Side-chain changes in a nanobody directed at a PilT domain protein

The target was the PilT protein domain protein from Methanomicrobia.

Target sequence: MILLDTSCLIDFFRGSPEAYSCIKGRSYAVTAISCHEILAGVKRTKAKREEEFFRDFFKEVIVLEYTIEAAEESSSVSASLAALGKPVNALDILIAGTAISEGIRDIHISQFKGSGLKNCIHF

Starting nanobody, numbered sequentially rather than by an antibody scheme: EVQLVESGGGLVQPGGSLRLSCAASGFTIRYHFMSWVRQAPGKGLEWVSYIAPLSGGTNYADSVKGRFTISRDNSKNTLYLQMNSLRAEDTASYYCARDGFFSLNFVVWGQGTLVTVSS

Computed backbone of the complex, before any changes:
């Protein structure tokens, strides 16, 4: 199973060949954090057709919740990155913690390149 | 209820052109990845092209880049494949297919339309 961050999911629906080849034919999940980011964006722009599309999409895919176990993991990631002096988007940290708490090894989180986190997949 | 019907195949000389159509019913093609796939006689399936939902980003197999163009008309719920500079190696049955978000396999298939490129 591969966990997709928000940017990878957007690239997939834009038709990126790299995102398509990564995702197509694999079991994958998204997080409720990515659902929030996408739905907030389409609501801000009042893109009602896109909003309806993504609501239907989120009903058909595995959407992982942000749990207390995810918070334990994301807080550890946050502290490690702060010690390294690396500014990372707070929501990407929550996505990473969710992935770690679920035992997901195949993740695409571009913000963590060079952070020492394992199982980042870039296409 | 959900159907894909291809048309526009036929016999054409090398260097010629054809436009394939795929009429969709029972669903809205704009909300799906839609693909063209072909099968040459005695060969396996070869993916040709896709068009992404919504904004319609496209991609092509290397064997057809620059010669084939996928498009759709959302008001007619119809997918197209414009095939130019046809070669003998393009001889195949061409299928349109609706993609599943998570599946290795295409979810819905048409019956196919035969394209024969011959002198």
């Amino acid at each position: 199973m591969i966990l997709l961050d928000t940017s990878c999911l957007i690239d997939f629906f834009r038709g990126s060949p790299e995102a398509y080849s990564c995702i197509k034919g694999r079991s994958y999940a998204v997080t409720a954090i990515s659902c929030h980011e996408i739905l907030a964006g389409v609501k801000r722009t009042k893109a009602k057709r896109e909003e309806e599309f993504f609501r239907d999409f989120f009903k058909e895919v595995i959407v992982l919740e942000y749990t207390i176990e995810a918070a334990e993991e994301s807080s550890s990631v946050s502290a490690s990155l702060a010690a390294l002096g690396k500014p990372v988007n707070a929501l990407d940290i929550l996505i990473a913690g969710t992935a770690i708490s679920e035992g997901i090894r195949d993740i695409h989180i571009s913000q963590f390149k060079g952070s020492g986190l394992k199982n980042c997949i870039h296409f | 209820e959900v159907q894909l019907v291809e048309s526009g195949g036929g016999l054409v000389q090398p260097g010629g052109s054809l436009r394939l159509s795929c009429a969709a019913s029972g669903f809205t093609i704009r909300y799906h990845f839609m693909s063209w796939v072909r099968q040459a006689p005695g060969k396996g399936l070869e993916w040709v092209s896709y068009i992404a939902p919504l904004s319609g980003g496209t991609n092509y197999a290397d064997s057809v880049k620059g010669r084939f163009t996928i498009s759709r008309d959302n008001s007619k719920n119809t997918l197209y494949l414009q095939m130019n500079s046809l070669r003998a190696e393009d001889t195949a049955s061409y299928y349109c297919a609706r993609d599943g978000f998570f599946s290795l396999n295409f979810v819905v298939w048409g019956q196919g339309t035969l394209v024969t490129v011959s002198s």

All structures and binding effects were predicted from modelled interfaces, and none was measured.

1. With R30D, the modelled complex seemed more tightly bound than the starting one. The arginine in the binder's CDR1 had stood close to R49 of the target, and the aspartate formed a salt bridge with that residue. Turning repulsion into attraction probably accounted for the gain, though binder Y31 and F101 also acquired hydrogen bonds, to target E52 and Y28 respectively. This design became the reference, the best so far and the basis for further changes.

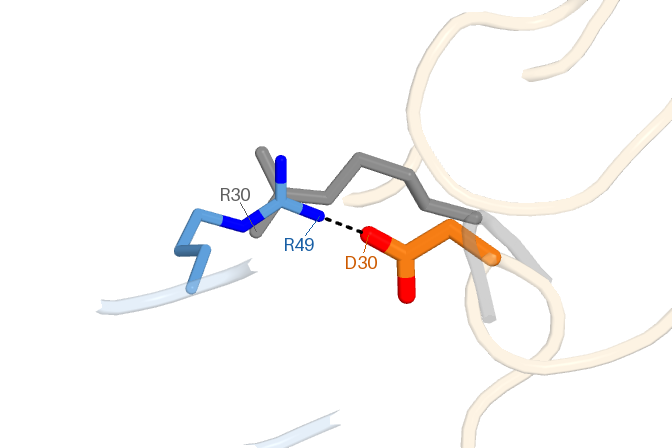
R30D beside target R49, with the old side chain in gray, the new one in orange and the target in blue. These views use one predicted model apiece and draw its polar contacts as dashes; the text counts only contacts that most of the models share.

2. Due to Y50F/S103T, the predicted interaction was undermined. In CDR2, phenylalanine still lay against target G15 and Y20, but it lacked the hydroxyl through which tyrosine had bonded to the G15 backbone. In CDR3, threonine gave up the serine's contact with target S27. The missing hydrogen bond was a plausible cause, although neither change was tried alone. The reference was kept.

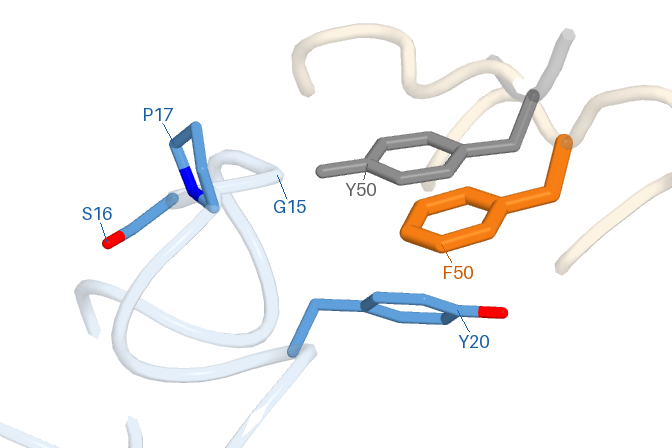
Y50F with target G15, S16, P17 and Y20.

3. Given F33Y/F102L, binding was expected to improve. The new tyrosine in CDR1 stayed against target F12 and Y20, lost contact with F13 and made a hydrogen bond to the F12 backbone. The leucine in CDR3 kept contact with target V61 but not E60, while nearby binder L104 settled against target F12, Y20 and I23. Either the new bond or the added hydrophobic packing could have helped. Both changes were carried forward.

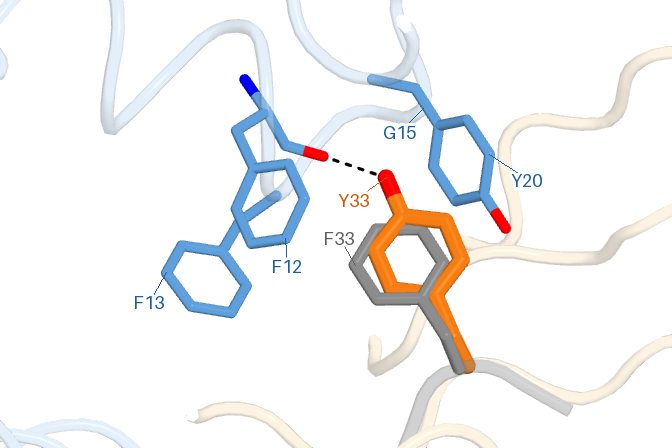
F33Y with target F12, F13, G15 and Y20.

4. The next design carried Y50A/A52G, which greatly worsened predicted binding. The binder could not be placed reliably on the target, so no new contacts could be read. In the reference, binder Y50 had engaged target G15 and Y20, while its CDR2 neighbour A52 only grazed target F13, R14 and G15. Removal of the large ring and its hydroxyl seemed the likelier cause, but glycine might also have loosened the loop. The pair was discarded.

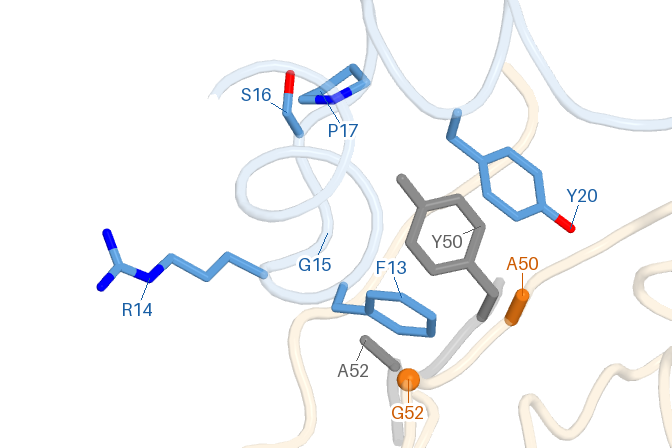
Y50A/A52G with target residues F13 to P17 and Y20.

5. Introduced into the reference, D99E/S103N produced a gain in computed binding. Glutamate, longer than aspartate by a methylene group, kept the hydrogen bond to target Y20, leaned against that residue and reached target K24 to form a salt bridge. Further along CDR3, asparagine preserved the main-chain hydrogen bond to target G25 and added close contact with it. The longer reach of the acid offered a reasonable explanation, although its share was not isolated. Both changes entered the reference.

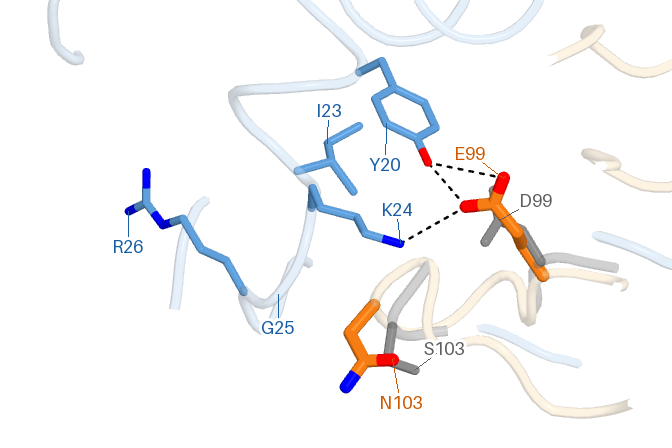
D99E/S103N with target Y20, I23, K24, G25 and R26.

6. When S55E/G100S was applied to the binder, predicted binding went up. The serine in CDR2 had made a hydrogen bond to the backbone of target F13, whereas the glutamate found no lasting partner. Position 100 in CDR3 had no persistent contact with the target before or after. The contacts therefore did not explain the gain. This design became the reference.

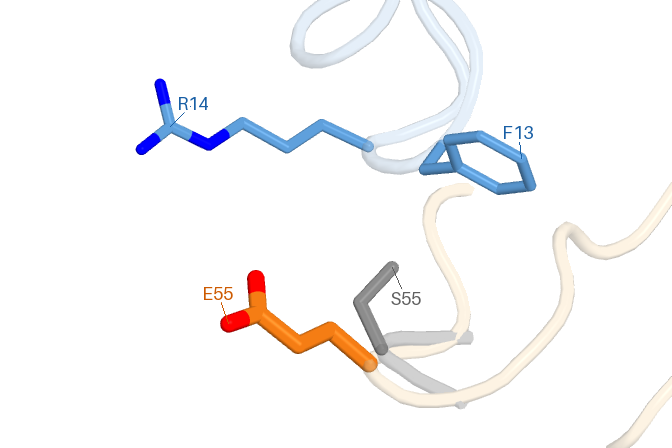
S55E with target F13 and R14.

7. With G57R/N105I, the modelled complex seemed more loosely bound. Arginine in CDR2 spread over target R14, G15 and P17, a stretch that glycine had hardly reached, but binder Y50 lost its packing against target G15, as did binder L54 against target F54. In CDR3, isoleucine lost the asparagine's faint contact with target K24 and G25. The added bulk at position 57 may have disturbed a better contact nearby. Neither change was retained.

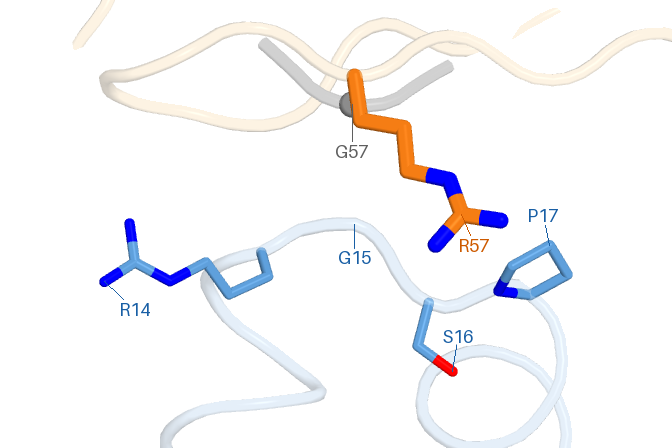
G57R with target R14, G15, S16 and P17.

8. Due to Y31V/L104E, the computed interaction was severely weakened. Binder L104 had nestled among target F12, Y20, I23 and K24, with its backbone bonded to K24. Glutamate held none of these contacts, and adjacent binder N103 lost its hold on target G25. In CDR1, valine only brushed target R49 and F53, both of which tyrosine had engaged. Burying a carboxylate among nonpolar groups is costly, which made L104E a likely contributor, though the effects were not separated. The reference stood.

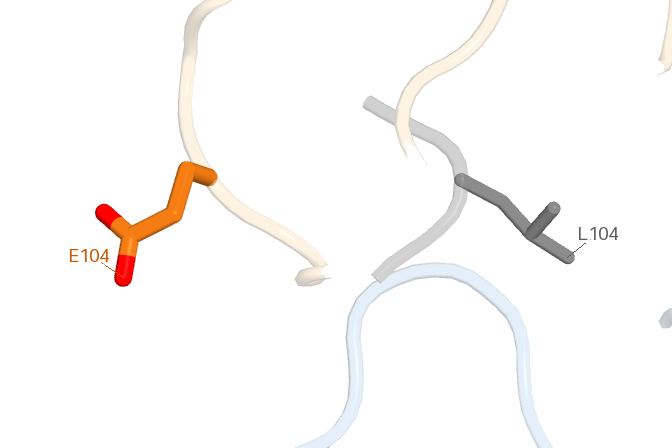
L104E, with the old binder laid onto the new pose and no target residue near enough to be drawn.

9. Given D30N/F106I, binding was expected to diminish. Asparagine resembles aspartate in shape but carries no charge, and the salt bridge to target R49 disappeared. Binder F106 in CDR3 had made only glancing contact with target K24, and isoleucine made none that lasted. Read alongside design 1, the result suggested that the negative charge at position 30 was useful in itself. The changes were dropped.

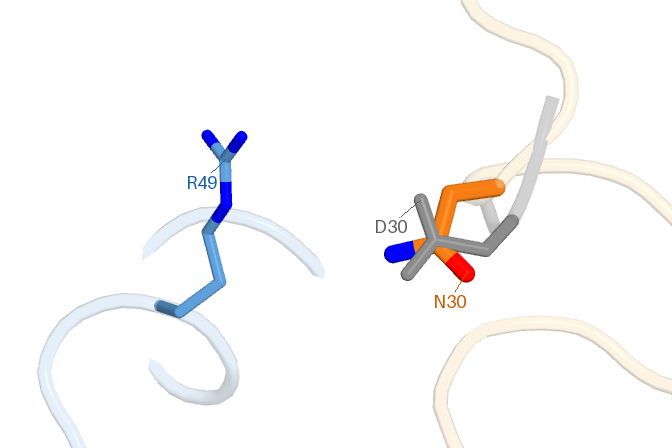
D30N with target R49.

10. The next change was Y50R, which worsened predicted binding. Arginine remained against target Y20 but lost both the hydrogen bond and the packing at target G15. The salt bridge between binder E99 and target K24 also vanished, perhaps because the new positive charge competed for the glutamate. New hydrogen bonds from binder G57 and N59 to the target backbone apparently did not compensate, and the tyrosine was kept.

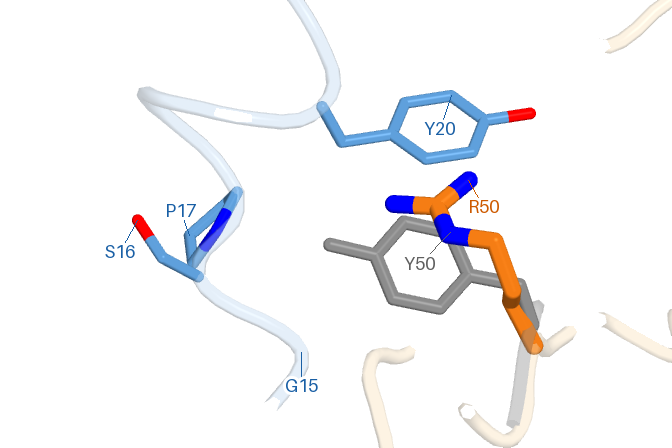
Y50R with target G15, S16, P17 and Y20.

11. Introduced into the reference, Y31N produced essentially no net change in computed binding. Tyrosine had bonded to the backbone of target R49 and rested against both R49 and F53. Asparagine still offered a hydrogen bond to R49 and still met F53. An aromatic ring thus appeared dispensable here when a smaller polar group could do similar work. The reference remained as it was, with Y31.

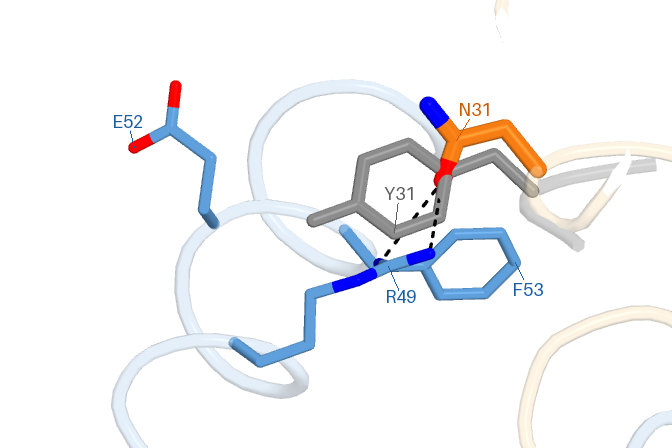
Y31N with target R49, E52 and F53.

12. When Y50R/N103L was applied, predicted binding fell sharply. As in design 10, arginine lost the contacts with target G15, and binder E99 lost its salt bridge to target K24. Leucine kept the main-chain bond to target G25 but shifted its packing to R26, while binder Y31 no longer lay against target R49. Since Y50R alone had cost less, N103L seemed to add a penalty, at least in this combination. The design was set aside.

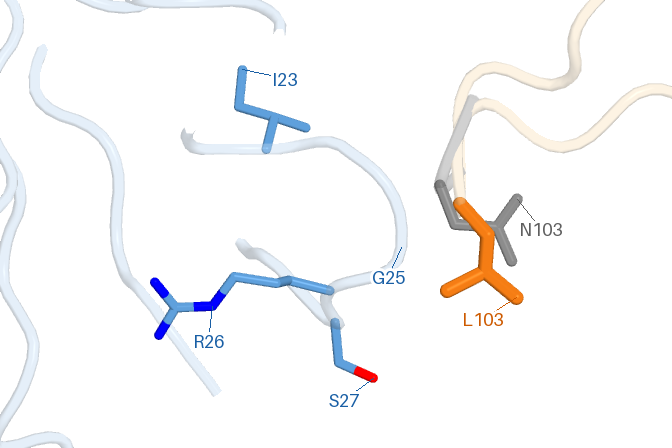
N103L with target I23, G25, R26 and S27.

13. With Y33L, the modelled complex seemed far more loosely bound. Leucine still touched target F12 and Y20, but its side chain could not bond to the F12 backbone. Packing was also lost between binder L54 and target F54, and between binder N103 and target G25. This single change indicated that hydrophobicity alone was insufficient at position 33, where the flat ring and its hydroxyl probably worked together. Y33 stayed in the reference.

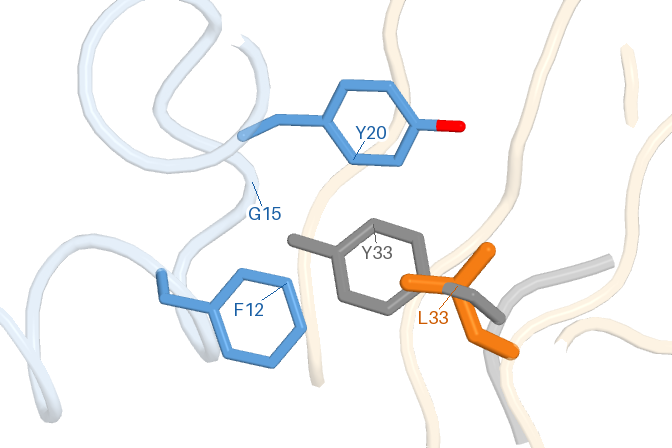
Y33L with target F12, G15 and Y20.

14. Due to G57R/N59L, the predicted interaction was weakened. Leucine in CDR2 met target P17, as asparagine had. Arginine again lay across target R14, G15 and P17, and binder Y50 again lost its packing against G15. The recurrence of the pattern from design 7, with a different accompanying change, pointed toward G57R and suggested that new contacts can displace more valuable ones. Neither change was kept.

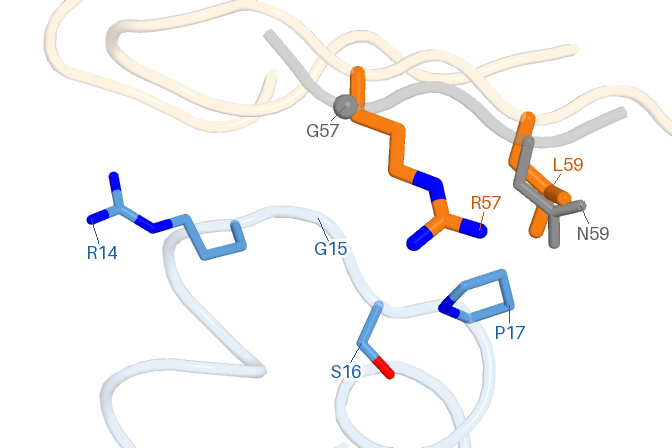
G57R/N59L with target R14, G15, S16 and P17.

15. Given Y33F/L104G, binding was expected to be greatly diminished. Phenylalanine sat against target F12, F13 and Y20 but could not form the tyrosine's hydrogen bond. Glycine gave up the leucine's contacts with target F12, Y20, I23 and K24, including the backbone bond, and merely skimmed G25. Both changes loosened the hold on the same hydrophobic patch, so both may have contributed. The reference was unchanged.

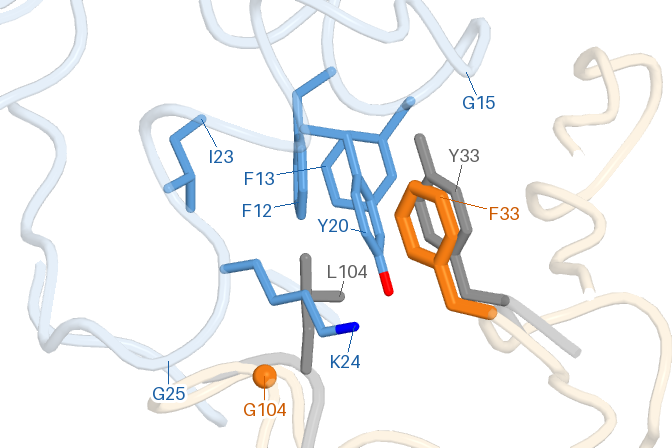
Y33F/L104G with target residues including F12, F13, Y20, I23, K24 and G25.

16. Another design carried Y33E/N103T, which made predicted binding much worse. No dependable arrangement of the complex emerged, so the fate of the earlier bonds to target F12 and G25 was unknown. By inference, a charged glutamate was a poor substitute for a ring lying against target F12 and Y20, although a cost from the threonine could not be excluded. The pair was rejected.

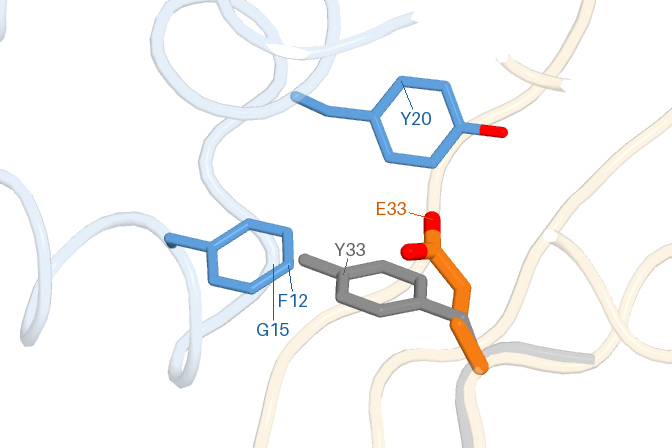
Y33E, with the variant laid onto the earlier design's pose beside target F12, G15 and Y20.

17. Introduced into the reference, D30K/G57Y produced a large loss in computed binding. Lysine abolished the salt bridge to target R49 and restored a positive charge at position 30. Tyrosine at position 57 leaned on target R14, while binder Y50 lost its packing against target G15, as it had with G57R. Binder Y31 and P53 also lost packing against target R49 and F53, respectively. Charge reversal and crowding probably both played a part, and neither change was adopted.

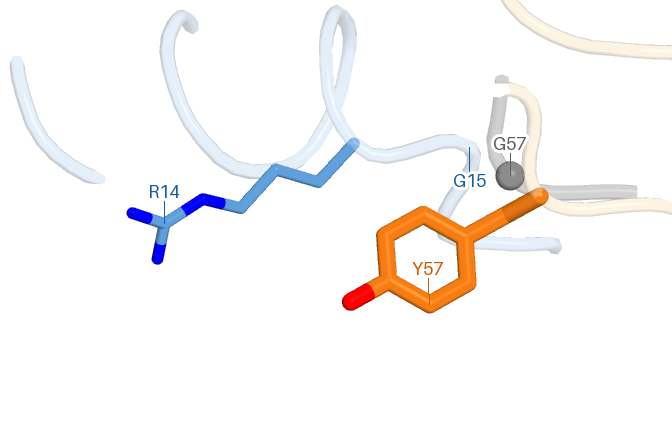
G57Y with target R14 and G15.

18. When Y31S/Y50K was applied, predicted binding went down steeply. Serine, unlike the asparagine of design 11, scarcely reached target R49 and F53. Lysine behaved much like arginine at position 50: it kept target Y20 and lost G15, and the salt bridge from binder E99 to target K24 broke. Weakened contacts in all three binding loops might explain the size of the loss. The reference was retained.

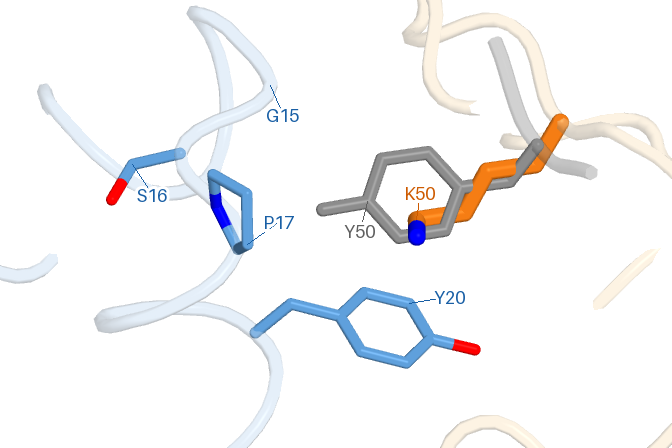
Y50K with target G15, S16, P17 and Y20.

The best design overall was design 6, which carried R30D/F33Y/S55E/D99E/G100S/F102L/S103N. It was predicted to bind far better than the starting nanobody, and its interface was modelled with confidence.

Final sequence: EVQLVESGGGLVQPGGSLRLSCAASGFTIDYHYMSWVRQAPGKGLEWVSYIAPLEGGTNYADSVKGRFTISRDNSKNTLYLQMNSLRAEDTASYYCARESFLNLNFVVWGQGTLVTVSS

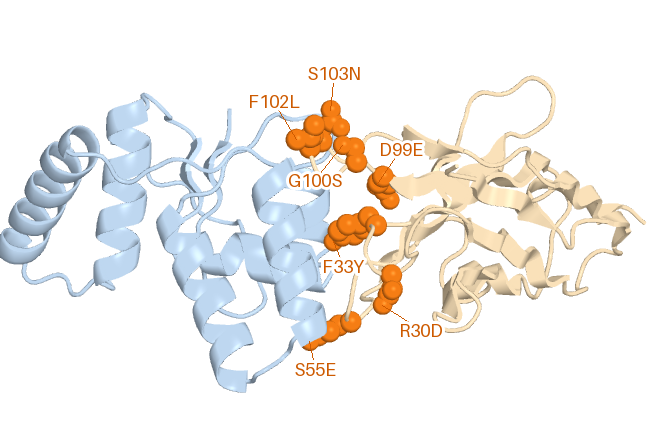
The whole final complex, with the target in pale blue, the binder in pale orange and the side chains that differ from the start as orange spheres.

The predictions favored a binder that covered the target's hydrophobic surface while bonding to the exposed backbone beside it. Tyrosine served best at binder positions 33 and 50, where the rings met target Y20 and the hydroxyls reached the backbones of F12 and G15. A hydrophobic side chain at binder position 104, here leucine, covered the patch formed by target F12, Y20 and I23. Binder P53, L54 and F101 together met target F13, F53, F54 and F57, though they were never varied, and binder L102 lay against target V61.

Around this core, the predictions favored acids facing the target's basic residues, with binder D30 paired to target R49 and binder E99 to target K24. Binder position 31 accepted tyrosine or asparagine, each able to bond to target R49 and touch F53, and asparagine suited binder position 103 beside target G25. They disfavored positive charge at binder positions 30 and 50 and any tested replacement of Y33 or Y50. On the evidence of paired changes, they also disfavored an acid or glycine at position 104 and a bulky side chain in place of G57.